Mutations at the interface of an antibody Fv designed against HPr

The starting design was an antibody Fv modelled against a largely helical face of the phosphocarrier protein HPr from Mycoplasmatota. All structures and binding effects described here were computed, and none was measured in an experiment.

Target sequence: MEREFVVTNEQGIHARPATKLVQLANDFSADLDLLYKGSTVDLKSIMGVLSLGVTRGSLVVIRANGEDENEAIKQITKFFQELNN

Starting design: VH: QVQLQESGPGLVKPSETLSLTCTVSGGSISGHIWSWIRQPPGKGLEWIGYIDGNGYASYNPSLKSRVTISVDTAKNQFSLNLNSVTAADTAVYYCARNLLLFDEDDYPSLAIDVWGQGTPVTVSS VL: DIVMTQSPLSLPVTPGEPASMSCRSSQSLLPSGQAILVDWYLQKPGQSPQLLIYLNSNRFSGVSDRFSGSGSGTNFTLKISRVEAEDVGVYYCMQSNIKSGTFGPGTKVDIK

Binder residues carry the prefix H: (heavy chain) or L: (light chain), and target residues have none. Numbering is sequential along each chain.

Target M47 lay at the centre of the site, surrounded by H:I33 of CDR-H1, H:Y50 and H:D52 of CDR-H2, and L:I98 of CDR-L3. CDR-H2 also covered K44, S45 and G48. From CDR-H3, H:L100 rested against I46 and L50, while H:F102 and H:D106 reached a second patch at A15 and R16. Each mutant was made from and compared with the working design, the best found up to that point.

H:Y56H + H:D106Y ranked far worse than the starting design. The tyrosine had lain against G48, and the aspartate had touched A15 and formed a salt bridge with R16. The mutant could not be placed reliably on the target. Losing the charge pair may have contributed, but its effect could not be separated from that of the smaller, more polar ring at H:56.

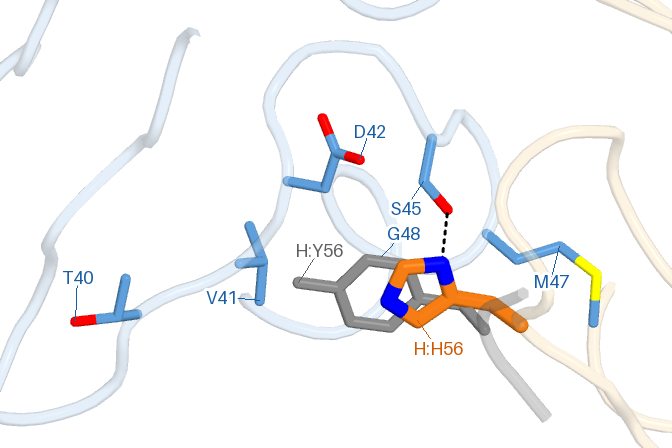
H:Y56H beside target T40, V41, D42, S45, M47 and G48, with the old side chain gray, the new one orange and target residues blue. Here and below, any dashes link polar atoms that lie close in one sampled model; only those that persist from model to model count as bonds in the text.

H:D52S + H:N54K greatly reduced predicted binding. H:D52 had hydrogen-bonded to S45 and the backbone of M47, while H:N54 had contacted K44 and S45. No dependable complex emerged. Serine may have been too short to keep those bonds, and the lysine's own effect remained unknown.

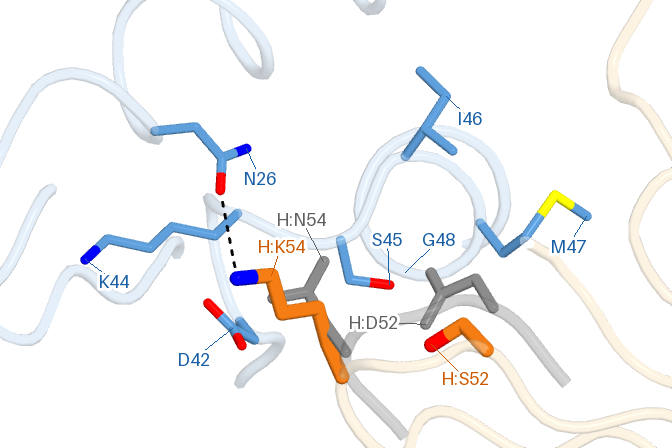
H:D52S + H:N54K with target N26, D42 and K44 through G48.

H:D52S + H:Y56E was predicted to be severely damaging. It removed the same aspartate and replaced the ring over G48 with a flexible acid, which would offer little flat surface for packing. The binding geometry was uncertain, and either mutation could have been responsible.

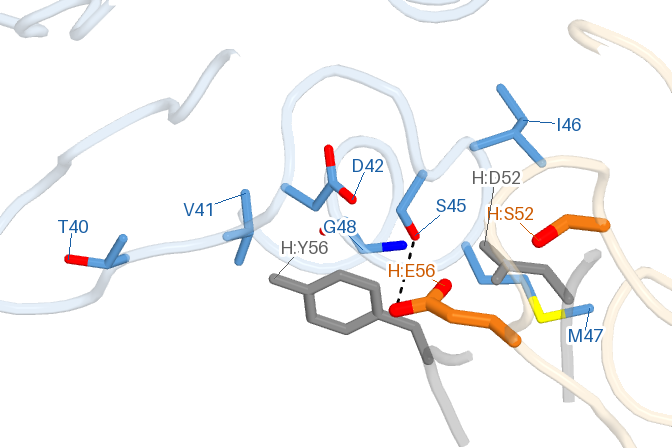
H:D52S + H:Y56E with target T40 through D42 and S45 through G48.

H:D52G + H:L110I came out far behind in the prediction. Glycine left no side chain to bond with S45 or the M47 backbone, and the mutant had no well-defined placement. Because H:L110 in CDR-H3 had made no persistent target contact, the glycine was the likelier cause.

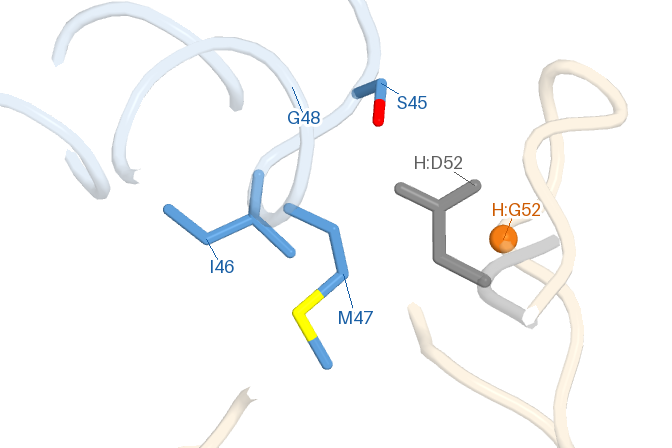
H:D52G beside target S45, I46, M47 and G48.

H:D52G alone also ranked far worse. It again gave no reliable complex, showing that this mutation was sufficient for the predicted loss without any change at H:110.

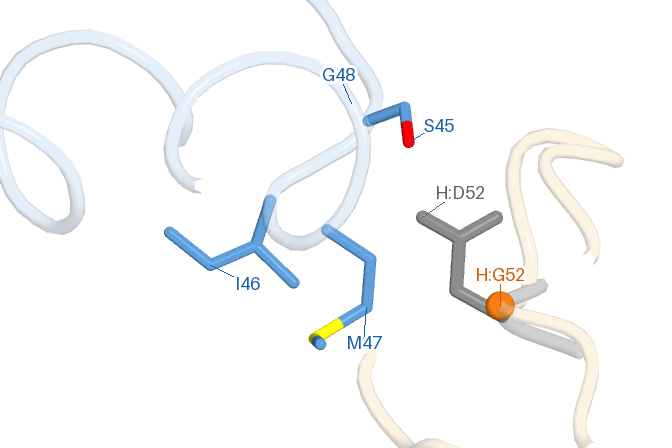
H:D52G overlaid on the working design's pose, with target S45 through G48.

H:I33F was predicted to destabilize the complex strongly. The isoleucine had fitted against I46 and M47, whereas the phenylalanine's contacts could not be established. Both residues are hydrophobic, so the ring's size or shape was probably the difficulty.

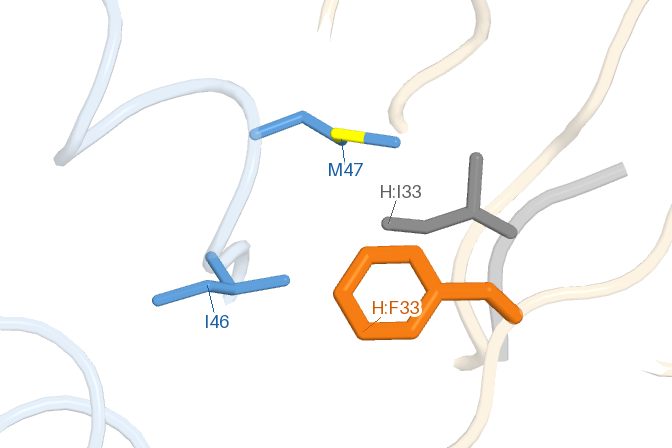
H:I33F beside target I46 and M47.

With H:D52N, predicted binding was sharply reduced. Asparagine nearly matches aspartate in shape, but it lacks the charge and exchanges one hydrogen-bond acceptor for a donor. Although no trustworthy structure resulted, the outcome suggested that S45 and the adjoining backbone favored a carboxylate, as exposed amides at the start of a helix often do.

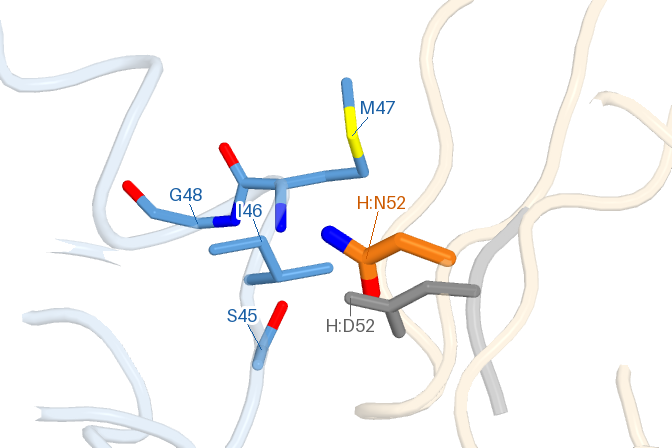
H:D52N overlaid on the working design's pose, with target S45 through G48.

H:F102P + L:I98V ranked far below the working design. H:F102 had covered A15, and L:I98 had nestled against M47, L50 and S51. The new contacts were unresolved. Both mutations removed nonpolar surface, and proline could also have reshaped CDR-H3, but neither was tested alone.

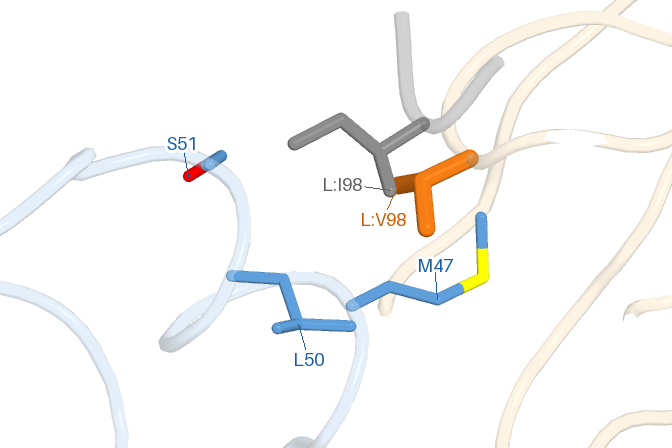
L:I98V beside target M47, L50 and S51.

H:D52T + H:Y56S was predicted to be highly damaging. Threonine offered a neutral hydroxyl where the carboxylate had met S45, and serine gave up the ring against G48. The mutant lacked a credible bound arrangement, like the earlier replacements of H:D52.

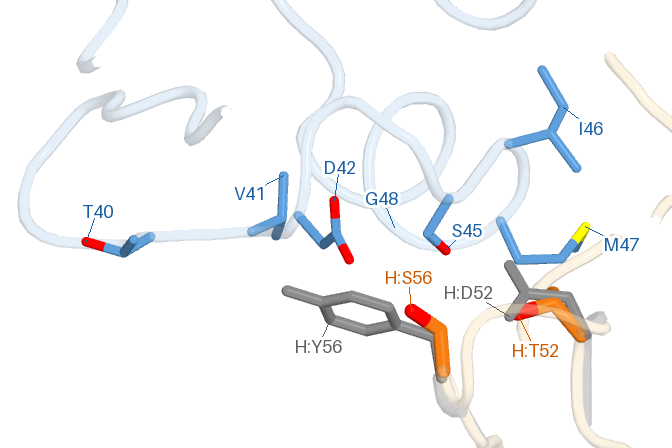
H:D52T + H:Y56S overlaid on the working design's pose, with target T40 through D42 and S45 through G48.

H:D52L + H:F102M fell far behind in the prediction, leaving the starting sequence as the working design. Leucine branches like aspartate, but its side chain cannot hydrogen-bond to S45 or M47. With no reliable placement, the effect of a flexible methionine in place of the ring on A15 could not be judged.

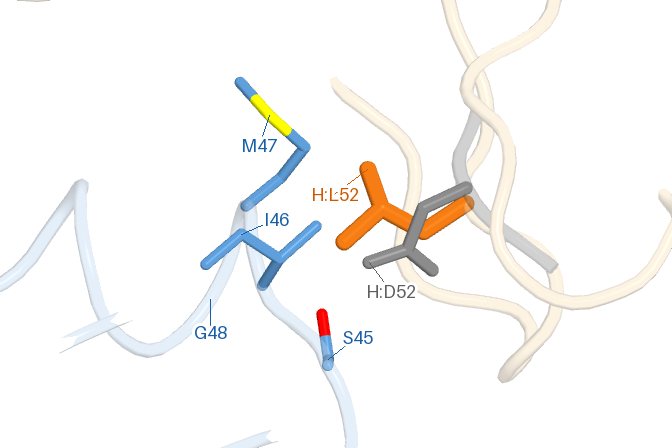
H:D52L overlaid on the working design's pose, with target S45 through G48.

H:N54R + H:A57T greatly improved predicted binding and became the working design. Arginine kept the contacts with K44 and S45 and added a salt bridge to D42, despite lying near the positive charge of K44. Neither residue at H:57, also in CDR-H2, touched the target consistently. The long side chain's reach to D42 was therefore a plausible explanation, although an indirect contribution from threonine was not excluded.

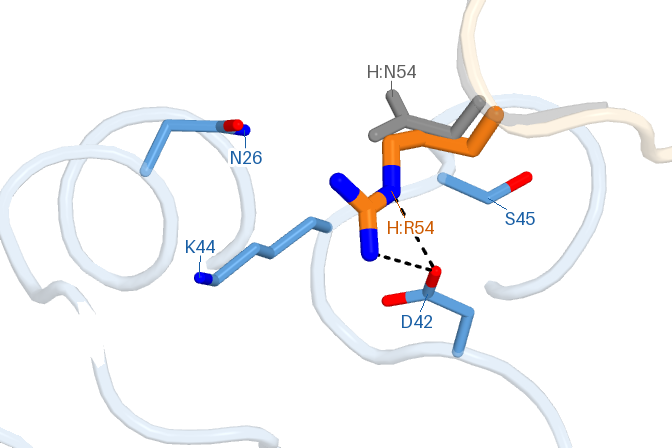
H:N54R with target N26, D42, K44 and S45.

H:R54Q ranked worse, and arginine was retained. Glutamine still contacted K44 and S45 but made no salt bridge with D42. Elsewhere, H:D52 lost its bond to the M47 backbone, while H:L100 gained contact with M47. This single mutation supported a role for the arginine itself, probably through its charge pair.

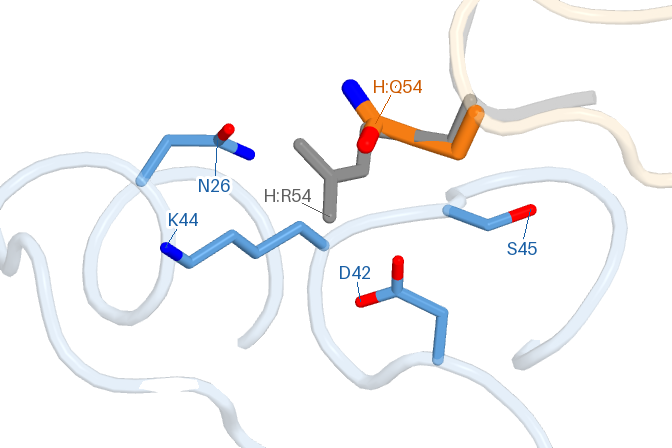
H:R54Q with target N26, D42, K44 and S45.

H:Y56F + H:P108D was predicted to be advantageous and was carried forward. In the preceding working design, H:Y56 lay against M47, G48 and S51 and hydrogen-bonded to S51. Phenylalanine preserved the packing without that bond, suggesting that the ring mattered more than the hydroxyl. In CDR-H3, H:D108 touched A15, whereas the proline had made no lasting contact, and H:D103 gained a backbone hydrogen bond to R16. H:R54 no longer had the charge of K44 close by, and a contact between H:L110 and M47 disappeared. Removing the proline may have let the loop settle onto A15 and R16, but the gain could not be assigned to either mutation.

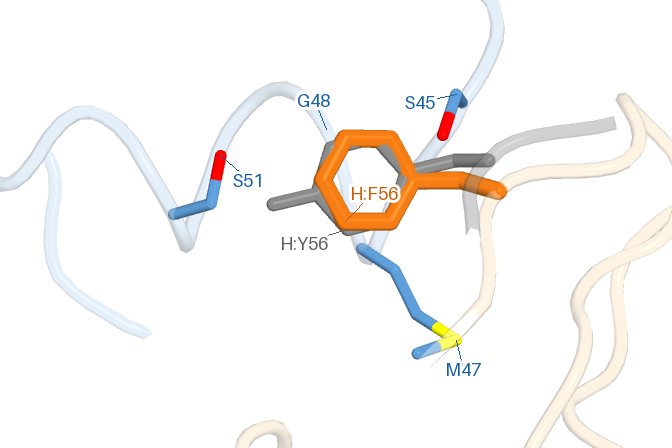
H:Y56F with target S45, M47, G48 and S51.

L:K99F came out ahead in the prediction and joined the working design. The CDR-L3 lysine had not engaged the target steadily, while phenylalanine rested on S51. H:D105 also gained a backbone hydrogen bond to Q11. The ring probably extended the surface already buried by neighboring L:I98.

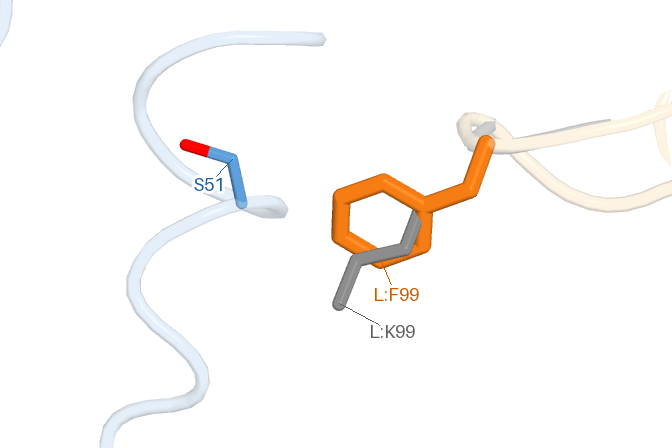
L:K99F beside target S51.

H:R54Y + H:D108E was predicted to destabilize the complex greatly and was not kept. Tyrosine stayed against K44 and S45 and hydrogen-bonded to N26, but the D42 salt bridge was lost. The longer glutamate left A15 and only grazed L50. H:D106 gained a hydrogen bond to Q11 and contact with A15, whereas H:D52 lost a bond to the I46 backbone, H:L100 parted from A15, and H:D105 lost its bond to Q11. The new interactions apparently did not compensate for disruption at both patches, though each mutation's share was unknown.

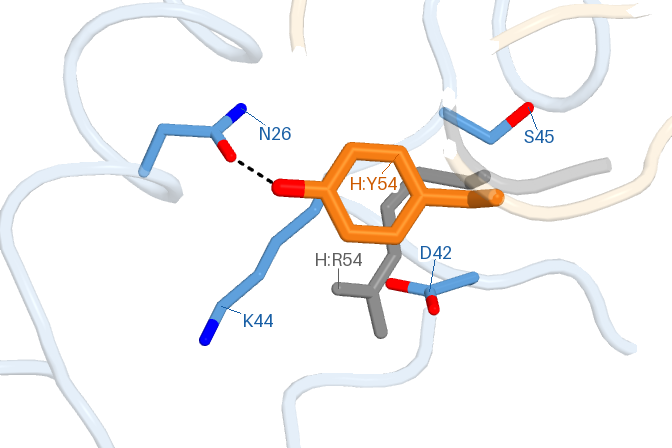
H:R54Y with target N26, D42, K44 and S45.

The best design overall carried H:N54R + H:Y56F + H:A57T + H:P108D + L:K99F. It ranked far better than the starting design, and its interface was predicted with confidence.

Final design: VH: QVQLQESGPGLVKPSETLSLTCTVSGGSISGHIWSWIRQPPGKGLEWIGYIDGRGFTSYNPSLKSRVTISVDTAKNQFSLNLNSVTAADTAVYYCARNLLLFDEDDYDSLAIDVWGQGTPVTVSS VL: DIVMTQSPLSLPVTPGEPASMSCRSSQSLLPSGQAILVDWYLQKPGQSPQLLIYLNSNRFSGVSDRFSGSGSGTNFTLKISRVEAEDVGVYYCMQSNIFSGTFGPGTKVDIK

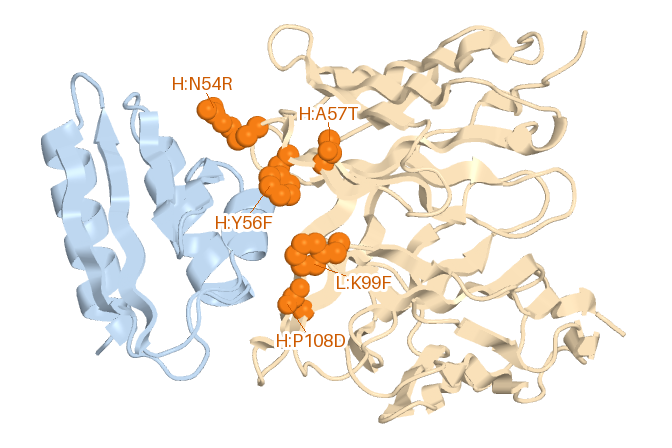
The final complex, with the target pale blue, the binder pale orange and side chains that differ from the start as orange spheres.

The predictions favored a hydrophobic centre flanked by well-placed charges. Aspartate at H:52, bonded to S45 and the I46 and M47 backbone, and arginine at H:54, paired with D42, had the clearest polar roles. The helix from I46 to S51 was covered by aliphatic side chains at H:33, H:100 and L:98 and by aromatic rings at H:50, H:56 and L:99. At the second patch, H:F102 and H:D108 rested on A15 while H:D106 engaged target H14 and R16, although none of these three positions was tested alone. The predictions argued against replacing H:D52, even with asparagine, against putting a bulky ring at H:33, and against exchanging H:R54 for a neutral residue.